Student: The target is the HTH-type transcriptional repressor YtrA from Planctomycetota: MGTSPHQFDIAPSSGVPIYRQIVDQVIALVAGGRLTPGDFLPSVRQVAQTADVNPMTVSKAYGLLEAEGVVERVRGQGMCVSASAASGPLAERRKQAQELLAPAIHRARLLGLTDKQIRALFDATLKDSSP

The starting nanobody is: QVQLVESGGGLVQAGGSLRLSCAASGRTDIIKMMGWFRQAPGKEREFVAAINRVFKITYYADSVKGRFTISRDNAKNTVYLQMNSLKPEDTAVYYCAAALRLTANYGDEKEYNYWGQGTQVTVSS

Backbone model:
Amino acid sequence: MGTSPHQFDIAPSSGVPIYRQIVDQVIALVAGGRLTPGDFLPSVRQVAQTADVNPMTVSKAYGLLEAEGVVERVRGQGMCVSASAASGPLAERRKQAQELLAPAIHRARLLGLTDKQIRALFDATLKDSSP
Amino acid sequence: QVQLVESGGGLVQAGGSLRLSCAASGRTDIIKMMGWFRQAPGKEREFVAAINRVFKITYYADSVKGRFTISRDNAKNTVYLQMNSLKPEDTAVYYCAAALRLTANYGDEKEYNYWGQGTQVTVSS
Repeated sequence: MGTSPHQFDIAPSSGVPIYRQIVDQVIALVAGGRLTPGDFLPSVRQVAQTADVNPMTVSKAYGLLEAEGVVERVRGQGMCVSASAASGPLAERRKQAQELLAPAIHRARLLGLTDKQIRALFDATLKDSSP
Repeated sequence: QVQLVESGGGLVQAGGSLRLSCAASGRTDIIKMMGWFRQAPGKEREFVAAINRVFKITYYADSVKGRFTISRDNAKNTVYLQMNSLKPEDTAVYYCAAALRLTANYGDEKEYNYWGQGTQVTVSS
């Protein structure tokens, strides 16, 4: 069954170009912390064989990631997650998440909840479906 | 702060099969690659196989390709090495190793941060 395969999870008939799917998945892995600066992406050949896609499509995706500063080419080794990309996109996403959370925390305080109670609610929500 | 424990070694006749296991514990969330290395008496430790845990891509030394398979149990922090068509030259202590980053140099033992104690595999002729 049924444990999900690792990314890259390519859906050729999804209406989204394959190279875009690859780009979006790399960006998501960086944003989620699964890829960090100094991590190498798999080679174009390895991805093409594993995902059963044209190597040129993978190369196009890697080129776009390089052009946007998400990865950088390391001579003789391939594509590596850039330090600036992890700092920039992650820092921006953390800030956006804080902007979503701040009003909720403010309202919880207006309802009389203590910081301890607020932390307990977040912990419970993160851990299971039974608050 | 990662501990690796190998198991599944033993004595087997040539042509036989063994399945090695490597259970990881501790801060397993920071492990990005896991690999198997082996060291025969009087020889340097050599690369056998590795798995990229982020992209689930596998790598093999030429000497074992087609005979050995590295895999991962999604329900456990455990990596397996299925060894088929074993030969006397496969006799060695097999070590599990973990790397904290994805490396292009997956066959270089210096890229691996944590190591198990090893498990003996002996293939009789």

All structures and binding outcomes here are computational estimates, and none has been measured.

Imagine a candidate that differs from the starting nanobody only by A104P and N105D. How does its affinity compare?

Tutor: Its predicted affinity is higher, so it becomes the template, the best design so far and the base for further changes. In CDR3, P104 rests against the target's F40 and Q77 as alanine does, and position 105 still only grazes Q77. Proline may stiffen the loop in a useful shape, but neither change can be credited alone.

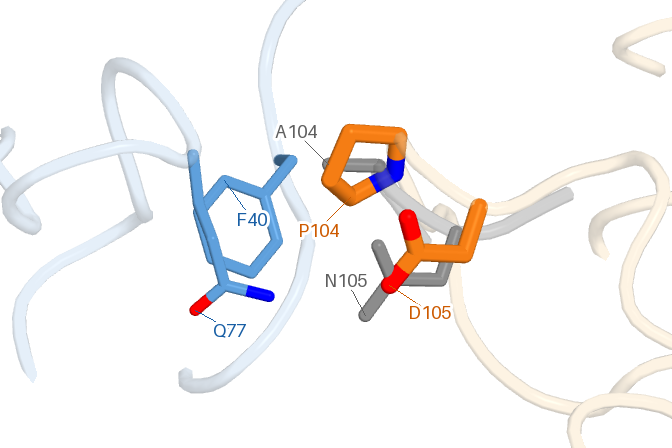
A104P and N105D beside target F40 and Q77, with old side chains gray, new ones orange and target residues blue. The close-ups each come from a single predicted structure, whose polar contacts are dashed; some don't hold up in repeat predictions, and the text doesn't count them.

Student: Suppose F55N, R101S and L102H are present. Is this a poorer binder?

Tutor: Yes, it is predicted to be far poorer. In the template, F55 of CDR2 nestles among the target's F8, L29, L35, L41 and P42, while R101 and L102 of CDR3 hydrogen-bond to target G38 through F40. The candidate has no reliable pose, though a small polar asparagine plausibly suits that greasy patch badly.

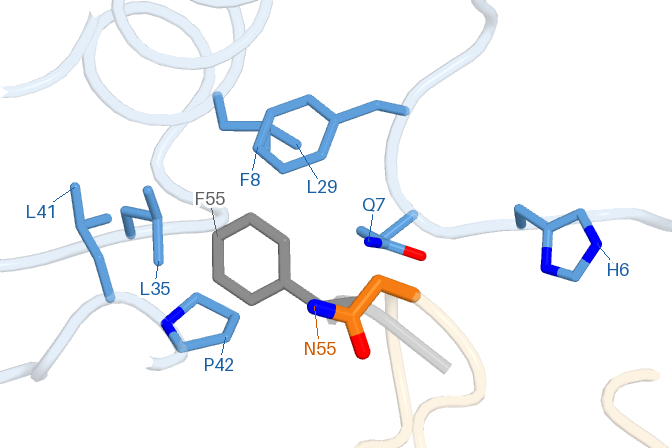
F55N laid onto the earlier design's pose, near target F8, L29, L35, L41 and P42.

Student: With K56L, Y59H and L102Q, does the binder become less sticky?

Tutor: Yes, less sticky in the prediction. Q102 keeps the backbone bonds to target D39 and F40 and adds a bond to F40, and CDR2 gains backbone bonds to target H6. However, H59 only brushes the target's Q46, where tyrosine lies against it, and binder F55 loses target L41. The lost packing may outweigh the new bonds.

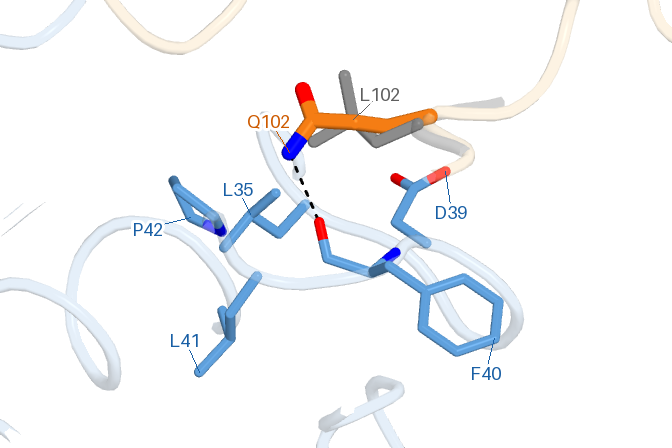
L102Q beside target L35, D39, F40, L41 and P42.

Student: Picture the template with F55Y and L102Y. Where does its affinity stand?

Tutor: Predicted affinity is far lower, with no dependable pose. Tyrosine at 55 brings a hydroxyl to a hydrophobic patch, and at 102 its bulk might disturb the backbone pairing with target F40. Either could be responsible.

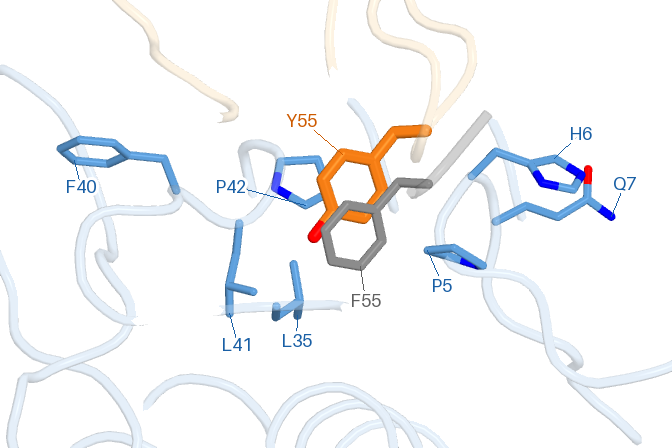
F55Y near target H6, L35, F40, L41 and P42.

Student: If V54M and R101V are present, does binding suffer?

Tutor: Yes, modelled binding is far poorer. Binder V54 sits against the target's L29 and L35, whereas methionine lies against target R34 and bonds through its backbone to H6. Binder V101 also lacks arginine's hydrogen bond to the backbone of target G38. A compact valine may fit those leucines better than methionine does, but the two changes cannot be separated.

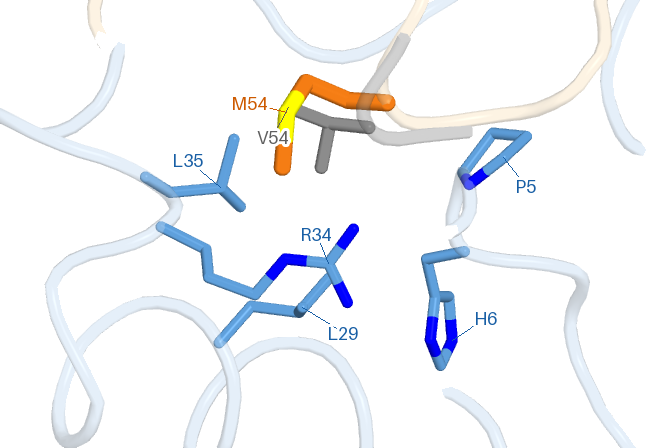
V54M among target H6, L29, R34 and L35.

Student: Is a candidate with K56R, T103S and D108N less sticky?

Tutor: No, it is predicted to be stickier, and it becomes the template. In CDR2, K56 only skims the target's H6 and Q7, while arginine settles against P5. In CDR3, position 103 still grazes target F40, and 108 makes no steady contact either way. The new packing may help, though the other changes could contribute too.

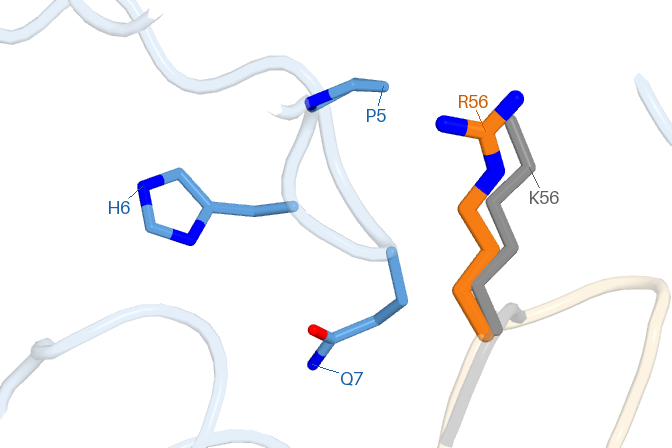
K56R beside target P5, H6 and Q7.

Student: Imagine adding only I57R and Y59R. How does affinity compare?

Tutor: It is computed to be far lower, and no trustworthy pose emerges. The template's I57 leans on target P42 and Q46, and its Y59 also meets Q46. Two long, positive side chains so near the binder's R56 may spoil this packing and repel one another.

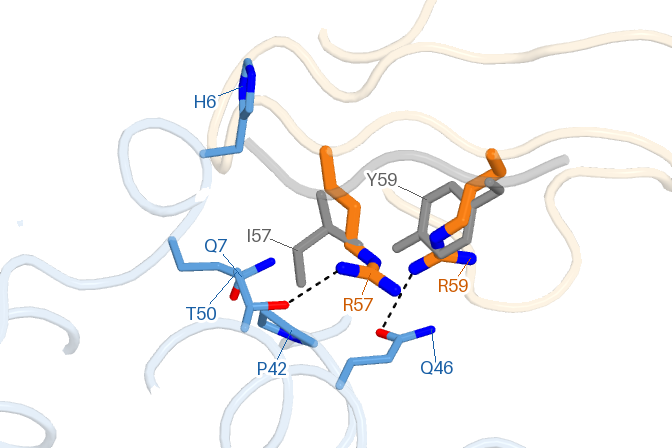
I57R and Y59R near target P42, Q46 and T50.

Student: Suppose the binder carries F55M, R56I and P104V. Is it poorer?

Tutor: Yes, the prediction is poorer. M55 keeps target F8 and P42 but loses L29, L35 and L41, suggesting that a flexible chain fills the patch less well than a ring. Binder position 56 also shifts from target P5 to Q7, and V104 keeps target F40 but loses Q77.

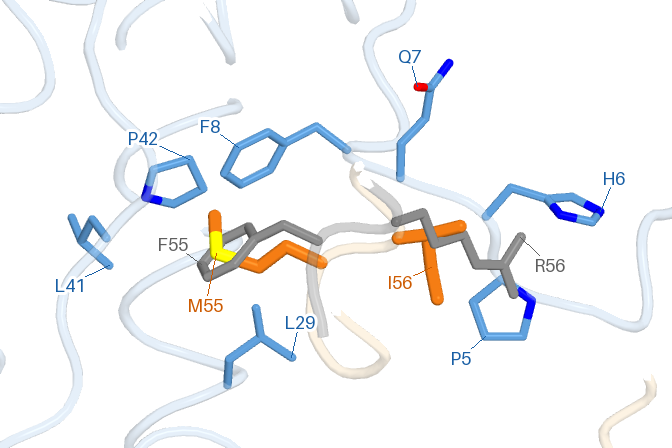
F55M and R56I with target P5, Q7, F8, L29, L41 and P42.

Student: Do V54E and F55L make it less sticky?

Tutor: Yes, it is expected to be far less sticky. E54 forms a salt bridge with target R34 but gives up valine's contacts with L29 and L35. Binder L55, like methionine, reaches only F8 and P42 of the target's patch. The new charge pair apparently cannot repay so much lost hydrophobic contact.

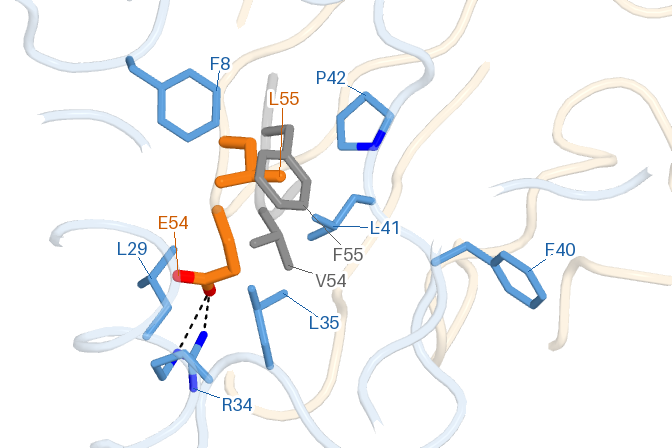
V54E and F55L among target F8, L29, R34, L35 and P42.

Student: Consider a version with K32H, F55Y and I57S. What happens to affinity?

Tutor: Predicted affinity falls far below the template's. K32 in CDR1 normally hydrogen-bonds to target T36 and forms a salt bridge with D39, which a shorter, mostly neutral histidine would struggle to do. The other changes make hydrophobic contact positions more polar. Without a reliable pose, these remain possible reasons only.

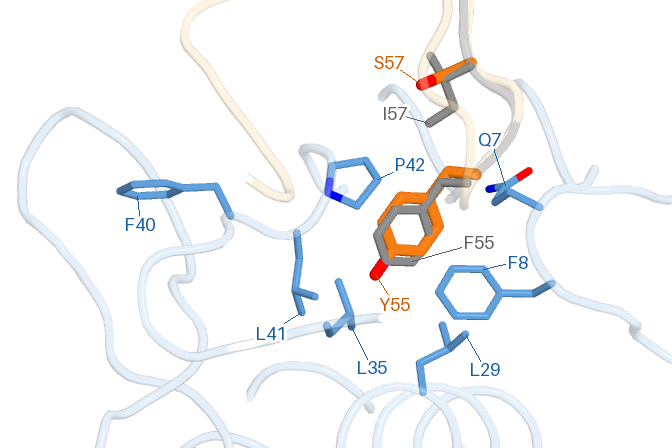
F55Y and I57S laid onto the earlier design's pose, near target F8, L29, L35 and P42.

Student: Say R56G and R101D are present. Is the binder poorer?

Tutor: Yes, far poorer by prediction, and its placement is uncertain. Glycine removes the side chain that meets target P5 and may loosen CDR2. Binder R101 only skims target G38 and D39 in this template, but an aspartate there could be repelled by D39.

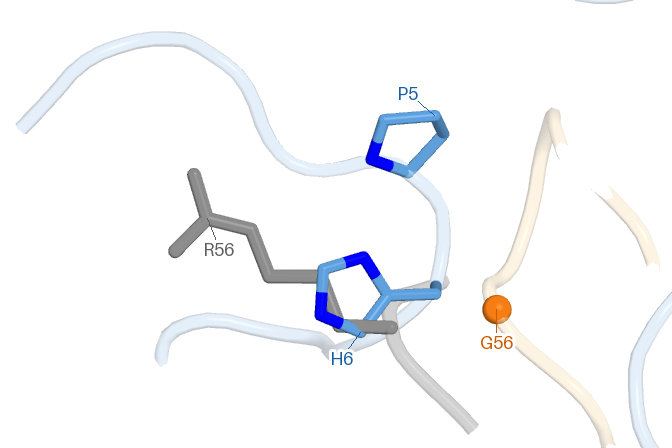
R56G beside target P5 and H6.

Student: With R53Y, V54G and S103E, does stickiness drop?

Tutor: Yes, computed stickiness drops sharply, with no convincing pose. The template's R53 and S103 only brush target R34 and F40, respectively, while its V54 presses on target L29 and L35. Losing valine is a plausible cause, though added bulk or charge at the other sites could matter.

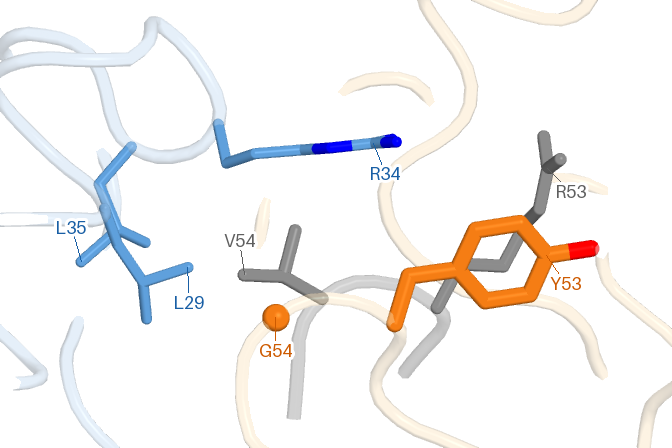
R53Y and V54G near target L29, R34 and L35.

Student: Imagine Y59N and L102I as the only differences. How does affinity compare?

Tutor: It is predicted to be far lower. N59 replaces tyrosine's packing against target Q46 with a hydrogen bond, and I102 retains leucine's contacts with target D39 and F40. Losing the ring or branching nearer the backbone may be costly, but the contacts don't explain so large a fall.

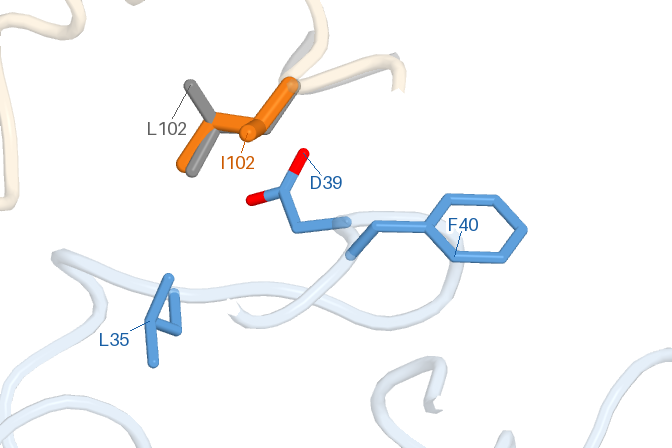
L102I beside target L35, D39 and F40.

Student: Suppose R53L and R101T are present. Does it become a poorer binder?

Tutor: No, it is predicted to be a better one, and it becomes the template. Like the arginines they replace, L53 just grazes target R34, and T101 grazes target G38 and D39. The contacts don't account for the gain, although removing a positive charge near R34 might ease repulsion.

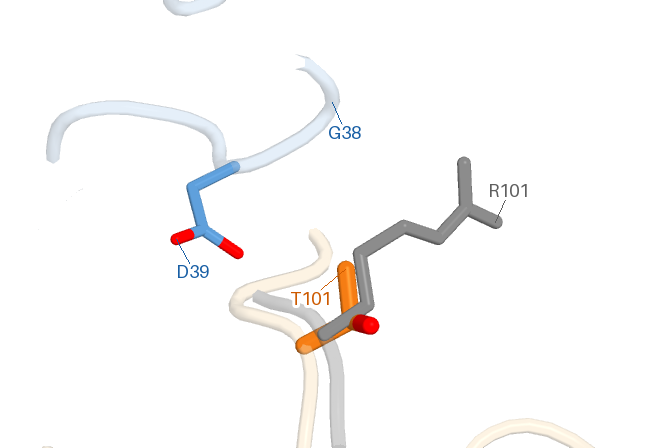
R101T beside target G38 and D39.

Student: With Y59S and T101D, is the binder less sticky?

Tutor: Yes, less sticky as modelled. S59 has no lasting contact to replace tyrosine's with target Q46, and D101 puts a negative charge close to the target's D39. Lost packing and repulsion may both count against it.

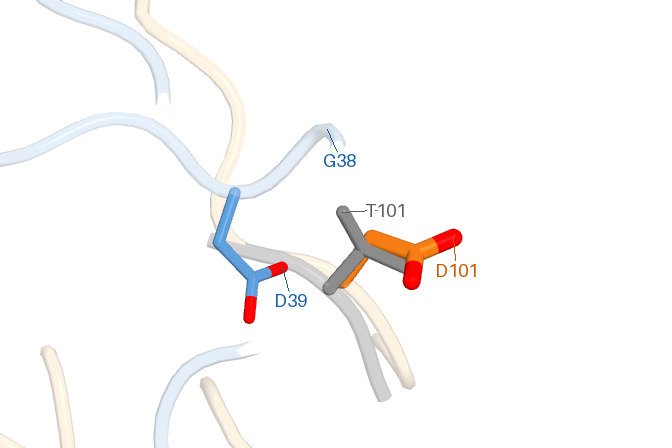
T101D beside target G38 and D39.

Student: Which design comes out best overall?

Tutor: The template carrying R53L, K56R, R101T, T103S, A104P, N105D and D108N, which is predicted to bind far better than the start: QVQLVESGGGLVQAGGSLRLSCAASGRTDIIKMMGWFRQAPGKEREFVAAINLVFRITYYADSVKGRFTISRDNAKNTVYLQMNSLKPEDTAVYYCAAALTLSPDYGNEKEYNYWGQGTQVTVSS

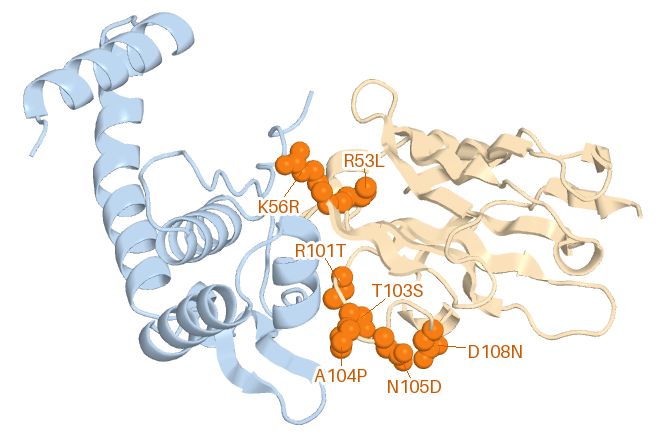
The final complex, with the target pale blue, the binder pale orange and side chains that differ from the start as orange spheres.

Student: What does this target want from a binder?

Tutor: The predictions favor a hydrophobic center in CDR2: phenylalanine at 55 against target F8, L29, L35, L41 and P42, and a compact valine at 54 against target L29, R34 and L35. Alongside, they favor isoleucine at 57 on target P42, Q46, V47 and T50, and tyrosine at 59 on Q46. In the final model, binder R56 bonds to the backbone of target F8 and forms a salt bridge with D9.

They also favor keeping the binder's positive K32 by target T36 and D39, its L102 paired backbone to backbone with target F40, and its P104 against target F40 and Q77. Binder positions 53 and 101 accept uncharged replacements for arginine.

Candidates fare worse in the predictions when they replace V54, F55, I57, Y59 or L102, even with similar residues, or put aspartate at 101 beside target D39. Because the changes come in groups, each preference is an inference, but the recurring pattern is to avoid trading close packing for an extra hydrogen bond or salt bridge.